Antibody Fv design against bacterial D-aminoacyl-tRNA deacylase

The target was bacterial D-aminoacyl-tRNA deacylase: MIALIQRAAGARVEVAGRVVGEIAQGLLVLVCAEPADTPAQAAKLVDKLLKLRIFSDEAGRMNRSVQDVGGGLLIVSQFTLAADTASGNRPSFTGAAPAELGRALYEELLRLARERHPVVAAGEFGAHMQVHLVNDGPVTIPMRVA

The starting Fv, with each chain numbered sequentially, was: VH: QVQLKESGPGLVAPSQSLSITCTVSGFSLTNYIVNWVRQPPGKGLEWLGMIRQRGNTSYNSALKSRLSISKDNSKSQVFLKMNSLHTDDTARYYCARTRFMAMDYWGQGTTLTVSS VL: DIQMTQSPASLSASVGETVTITCRASGNLLKNLAWYQQKQGKSPQLLVYYANYLADGVPSRFSGSGSGTQYSLKINSLQPEDFGSYYCQHSSFSSSTFGGGTKLEIK

Computed backbone of the complex, before any changes:
Amino acid sequence: MIALIQRAAGARVEVAGRVVGEIAQGLLVLVCAEPADTPAQAAKLVDKLLKLRIFSDEAGRMNRSVQDVGGGLLIVSQFTLAADTASGNRPSFTGAAPAELGRALYEELLRLARERHPVVAAGEFGAHMQVHLVNDGPVTIPMRVA
Amino acid sequence: QVQLKESGPGLVAPSQSLSITCTVSGFSLTNYIVNWVRQPPGKGLEWLGMIRQRGNTSYNSALKSRLSISKDNSKSQVFLKMNSLHTDDTARYYCARTRFMAMDYWGQGTTLTVSS
Amino acid sequence: DIQMTQSPASLSASVGETVTITCRASGNLLKNLAWYQQKQGKSPQLLVYYANYLADGVPSRFSGSGSGTQYSLKINSLQPEDFGSYYCQHSSFSSSTFGGGTKLEIK
């Protein structure tokens, strides 16, 4: 399961002019399921997301997690994270799970996150989304869970 | 222990400016949003505005022209300024920290009376 | 701008009863709704955040529920210390709005 994590001072997702998910402080999480993924990869990703120490402590060091600061998770499906750009100028996306599996694992990821964290917002799987973000830093962390 | 404490002038005349200080302890202003909320006597809560971790602000649209919120992270202080006071601004003024999109800790509040 | 309608404005109930307070919004709150208790002369205290999570130290007789435009605070087995005012509150990225409040009086 592939993720791109951005530390947010605020983020929201709009679909057709309507806000479908919003956080203030927290993490914007772009995520793509891979063909071999199971619910186990979703569970591992949730654990890593919640424990990731990228918020400042009192001394200015990145020693606080999203749980420590009471931030939100905004989790957005992004199959293009599986892009293969190694040859040619047109990316291949065969590394992404098929849409039905991708949707099922995205929904499972949200369910697991909501069991462990109160503020979990979502995009809309498969929709054309406008993602608004203030990246606080910037801080951007690529992550993959197998 | 997380604590917030407001201090202000108590009594001011109409048309003057209000300045209230919120002193915080037990958390860093670089990690949390702080809100200002007021409550007129016998009435409900009214959100005035907030200051975010990086110092950017948002205000209640009805009051925006008269409000200014700022902070000093090194002194753990948040400041509310309100210009052109009216008797309708008589209220108890609170500062409150945001966690999980909610105000989890509140100060005791300080009362402002606007009277000639 | 989201408008919040909180009902009832006042409520009288006996110790041991179950009461429900409701908050209705003009638009989808996406569960960004909190409940506060304010006892006379005191600061508000957080009871519930994100629609249904209890704040630390809040008795389990309190519960929040709802989604979309409608949310509720339920108090089971009402105790004498539960009298006071209750407020719902919505937060967005850039603003916050309180409901008009509910005064709970114990008979």

All structures here were computed, so read every effect on binding as a prediction rather than a measurement.

The first mutant, VL S92Y, was far inferior to the starting design by the score. In CDR-L3, VL S92 had only grazed target E22, and with tyrosine there the Fv could not be placed reliably on the target. A large ring may not have fitted where the small serine sat, although no dependable structure was available to show a clash. The starting design remained the parent.

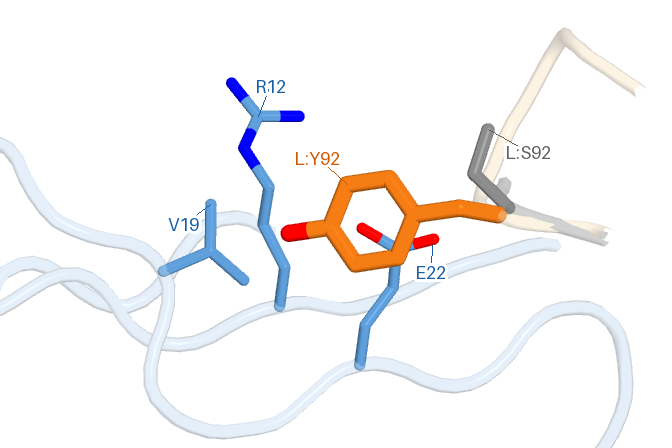
VL S92Y is overlaid on the parent's pose near target R12, V19 and E22, with the old side chain gray, the new one orange and target residues blue. Throughout, dashed lines are the polar contacts of just the one model drawn; the discussion ignores those that don't recur across predictions.

VH Y32F was expected to leave affinity about the same. This CDR-H1 tyrosine lay against target V69 and hydrogen-bonded to the backbone of target D68, both in a helix. Phenylalanine kept the packing and gave up the bond, which suggested that the hydroxyl added little. The change was not kept.

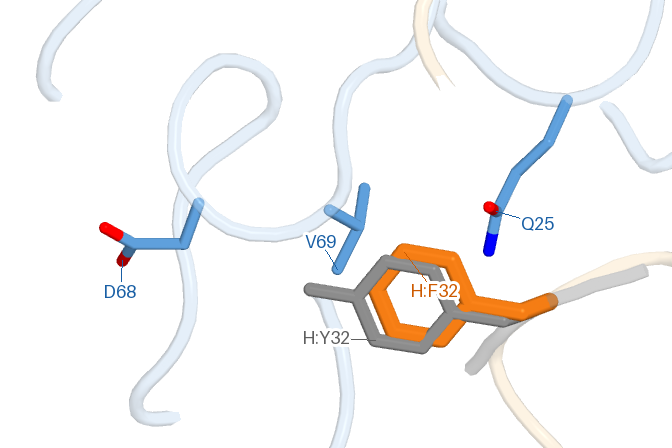
VH Y32F is shown with target Q25, D68 and V69.

VL F93G was expected to reduce affinity sharply and was discarded. In the parent, this CDR-L3 phenylalanine rested on target G10 and E22, and its backbone hydrogen-bonded to E22. The mutant gave no trustworthy binding geometry. Glycine can in principle make the same backbone bond, so the likely costs were the missing ring and a more flexible loop.

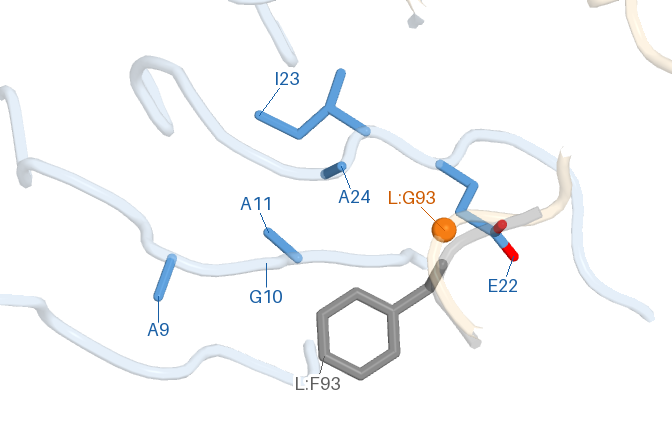
VL F93G is overlaid on the parent's pose near target G10, A11 and E22.

By the score, VH F100I fell far below the parent and was dropped. VH F100, in CDR-H3, nestled among target G70, H117, P118 and V119 and formed a main-chain hydrogen bond with the backbone of G70. With isoleucine, the placement of the Fv became uncertain. Hydrophobicity alone was apparently not enough: a side chain that branches next to the backbone may have been unable to fill the space of a flat ring.

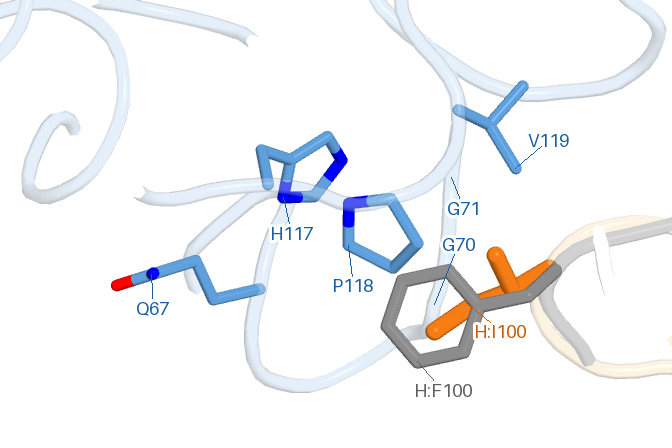
VH F100I is superimposed on the parent's pose among target G70, H117, P118 and V119.

The double mutant VH R54N/VL Y53L was expected to hurt greatly, and the parent stood. VH R54, in CDR-H2, had formed a salt bridge with target D136 while lying close to the like charge of target R7. VL Y53, in CDR-L2, had touched target P118 and hydrogen-bonded to the backbone of target R114. No reliable complex emerged, and this mutant alone could not show which change was responsible.

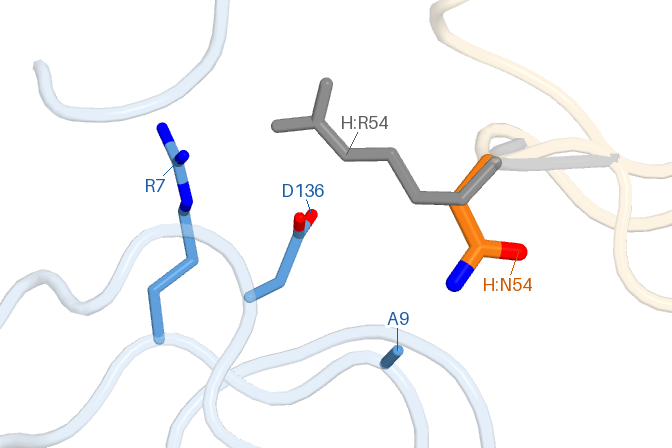
VH R54N is overlaid on the parent's pose near target R7, A9 and D136.

VL Y50A was expected to enhance affinity greatly. The CDR-L2 tyrosine had packed against target P118 and V119 and hydrogen-bonded to the backbone of target V120, whereas alanine touched only P118. Those lost contacts did not explain the gain. One possibility was that the bulky ring had kept the rest of the Fv from seating well. This mutant became the parent.

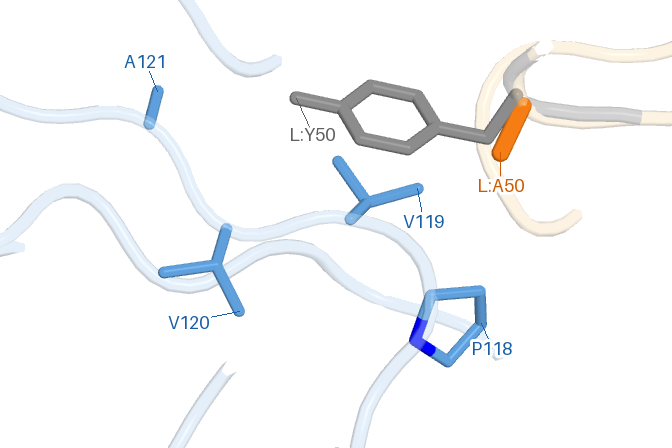
VL Y50A is shown with target P118, V119, V120 and A121.

VH G26T/R52Y was inferior to that parent by the score and was set aside. Position 26, in CDR-H1, made no lasting target contact as either glycine or threonine. VH R52, in CDR-H2, had made none either, and tyrosine only brushed target A9. The contacts offered no clear cause, and any effect on loop shape could have come from either change.

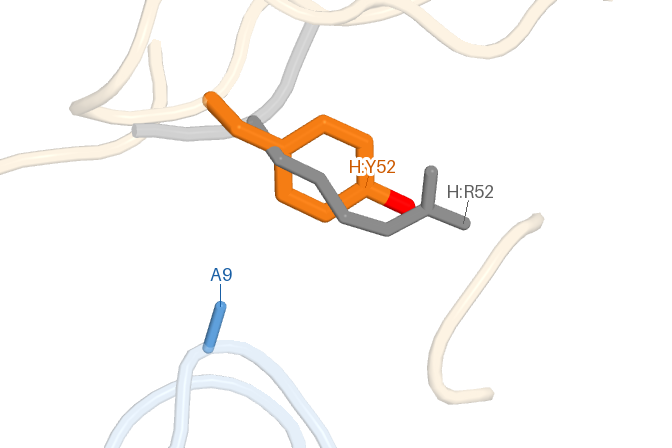
VH R52Y is shown beside target A9.

On its own, VH R54N was expected to help, and it was carried forward with VL Y50A. Asparagine gave up the salt bridge to target D136 and settled against target A9. Next door, VH Q53 traded its packing on target Q25 for A9 and gained a hydrogen bond to the backbone of target A8, while VL F93 picked up target A11. Removing a positive charge near target R7, together with this repacking, plausibly outweighed the lost salt bridge. The result cast suspicion on VL Y53L in the earlier double mutant, although the two parents differed at VL position 50.

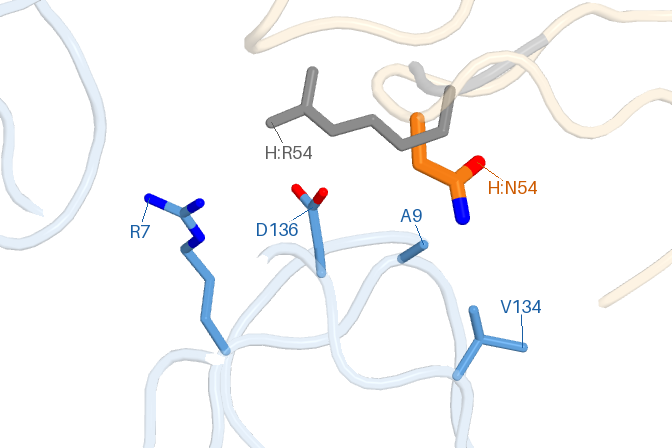
VH R54N is shown with target R7, A9, V134 and D136.

VH Y32H/Q53T was superior by the score, and both changes joined the parent. VH Y32 had by then lost its bond to target D68, and histidine preserved its remaining contact with target V69. At VH position 53, threonine exchanged glutamine's contacts with target A8 and A9 for packing against target Q25 and a hydrogen bond to target D136. A neutral hydroxyl could engage that aspartate without repelling target R7, which offered a possible reason for the gain, but neither change was tested alone.

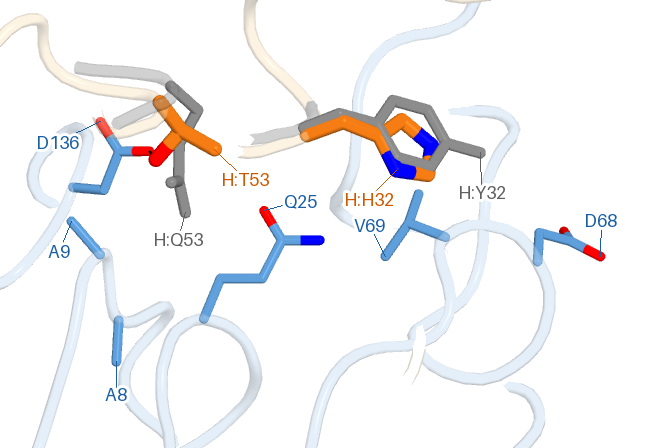
VH Y32H/Q53T is shown with target A8, A9, Q25, D68, V69 and D136.

VH G26Y was expected neither to help nor to hurt. Like glycine, tyrosine only skimmed target E58, and the backbone hydrogen bond from neighboring VH F27 to E58 disappeared. This peripheral position seemed to accept bulk without profiting from it, and the parent kept its glycine.

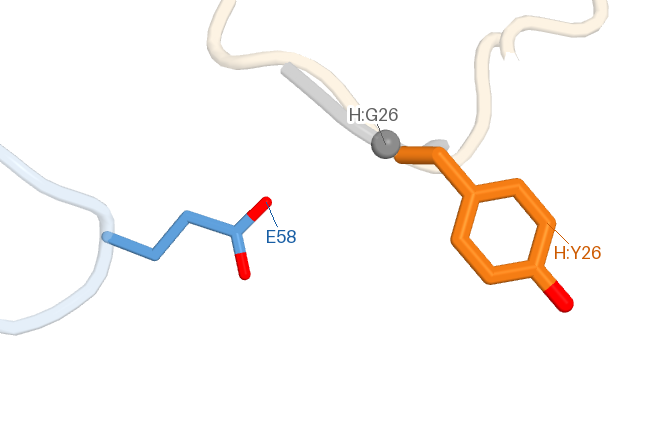
VH G26Y is shown beside target E58.

The score put VL F93Y about level with the parent. Phenylalanine at this stage lay across target strand residues G10, A11 and R12. Tyrosine packed only against R12 but retained the backbone hydrogen bond to target E22. Set beside the glycine mutant, this suggested that having a ring mattered more than its exact contacts. Phenylalanine stayed.

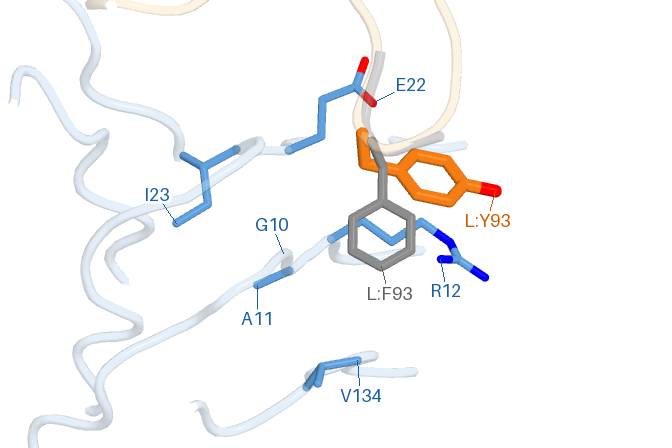
VL F93Y is shown with target G10, A11, R12 and E22.

For VH R52T, a large reduction in affinity was expected, and the change was rejected. The arginine had only glancing contact with target A9, yet the mutant had no dependable docked arrangement. Direct contacts did not account for this. Since the earlier mutant containing VH R52Y was also inferior, arginine may have supported the shape of CDR-H2 or its local charge balance.

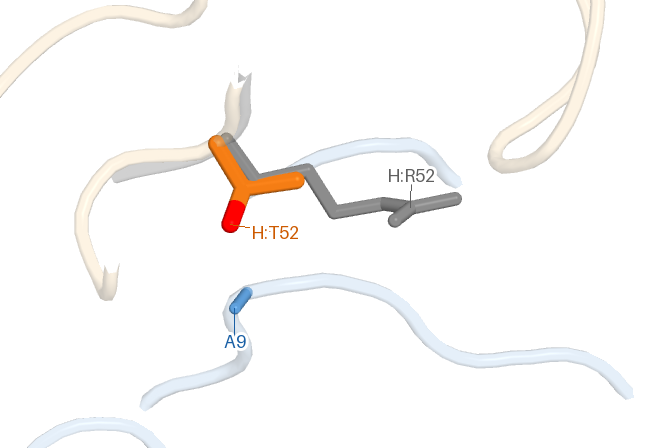
VH R52T is superimposed on the parent's pose beside target A9.

VH N31F/VL Y49W was far inferior by the score and was not adopted. VH N31, in CDR-H1, had hydrogen-bonded through its backbone to target Q25, bonded to the backbone of target S56 and leaned on target V69. The framework residue VL Y49 had rested against target P118. The mutant could not be positioned with confidence. Phenylalanine cannot replace the hydrogen bonding of an amide side chain, and tryptophan might have crowded the proline, but the two effects were not separated.

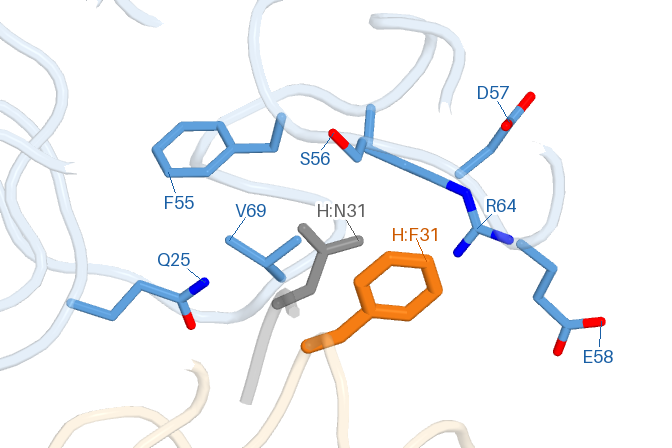
VH N31F is shown with target Q25, S56 and V69 and nearby target residues.

VL Y49M was expected to make little difference to affinity. Methionine made only marginal contact with target P118, where tyrosine had packed. The hydrogen bonds from VH F27 to target E58 and from VH T53 to target D136 were also lost, as was the contact of VL F93 with target A11. That these losses cost so little argued against treating any of them, including the D136 bond, as essential. Tyrosine was retained.

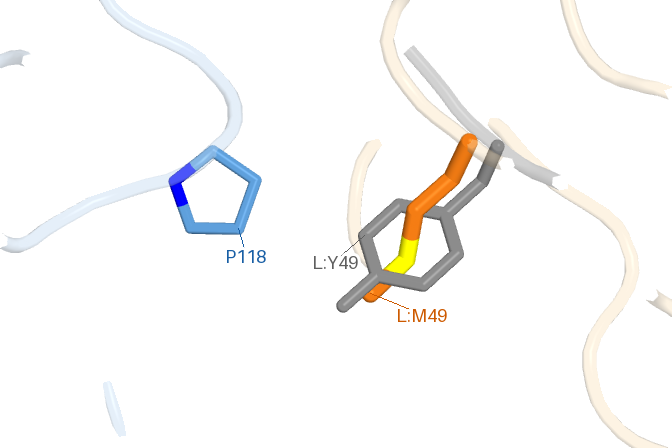
VL Y49M is shown beside target P118.

VL Y53F was comparable to the parent by the score and was not taken forward. Both rings lay against target P118, and the tyrosine's original bond to target R114 was already absent in the parent, so its hydroxyl probably had little to contribute. In CDR-L1, VL L30 lost contact with target V19 at no evident cost.

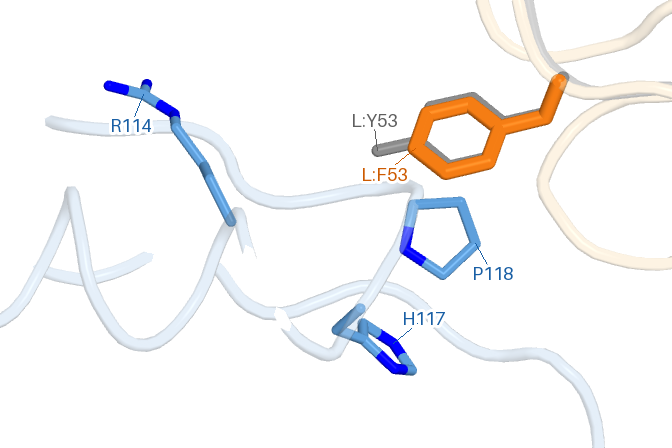
VL Y53F is shown with target R114, H117 and P118.

The best design overall combined VH Y32H/Q53T/R54N with VL Y50A. It was far superior to the starting Fv by the score, and its interface was predicted with confidence.

Its sequence was: VH: QVQLKESGPGLVAPSQSLSITCTVSGFSLTNHIVNWVRQPPGKGLEWLGMIRTNGNTSYNSALKSRLSISKDNSKSQVFLKMNSLHTDDTARYYCARTRFMAMDYWGQGTTLTVSS VL: DIQMTQSPASLSASVGETVTITCRASGNLLKNLAWYQQKQGKSPQLLVYAANYLADGVPSRFSGSGSGTQYSLKINSLQPEDFGSYYCQHSSFSSSTFGGGTKLEIK

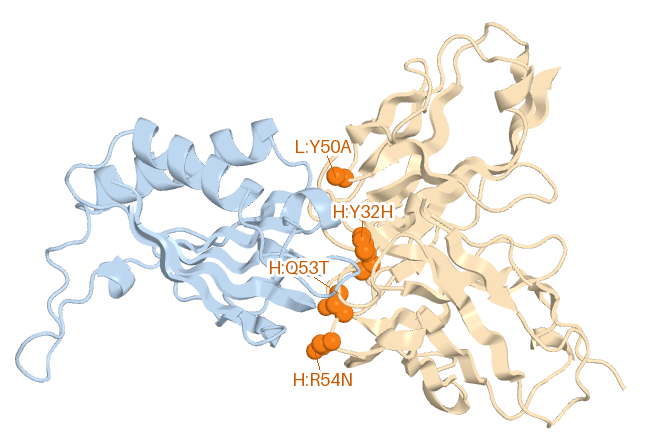
The whole final complex is shown with the target pale blue, the Fv pale orange and the side chains of VH Y32H/Q53T/R54N and VL Y50A as orange spheres.

Taken together, the predictions favored aromatic anchors in both CDR3 loops, each backed by a main-chain hydrogen bond. VH F100 sat among target G70, H117, P118 and V119, flanked by VH R99, which bonded to the backbone of target Q67, and VH M101, which covered target I23, A24 and V119; neither flanking residue was varied. VL position 93, by target G10 to R12 and E22, accepted phenylalanine or tyrosine. Around target P118, small alanine was strongly preferred to tyrosine at VL position 50, while VL position 49 tolerated methionine and VL position 53 tolerated phenylalanine.

Near target R7, A9, Q25 and D136, the predictions favored compact, neutral polar residues: VH N54, and VH T53 when paired with VH H32 against target V69. They also supported keeping VH R52 despite its scant contact and, less certainly, the amide of VH N31 by target S56. They argued against glycine at VL position 93, isoleucine at VH position 100, tyrosine at VL position 92 and arginine at VH position 54 beside target R7. The pairs VH N31F/VL Y49W and VH G26T/R52Y were disfavored too, as was VL Y53L on indirect evidence.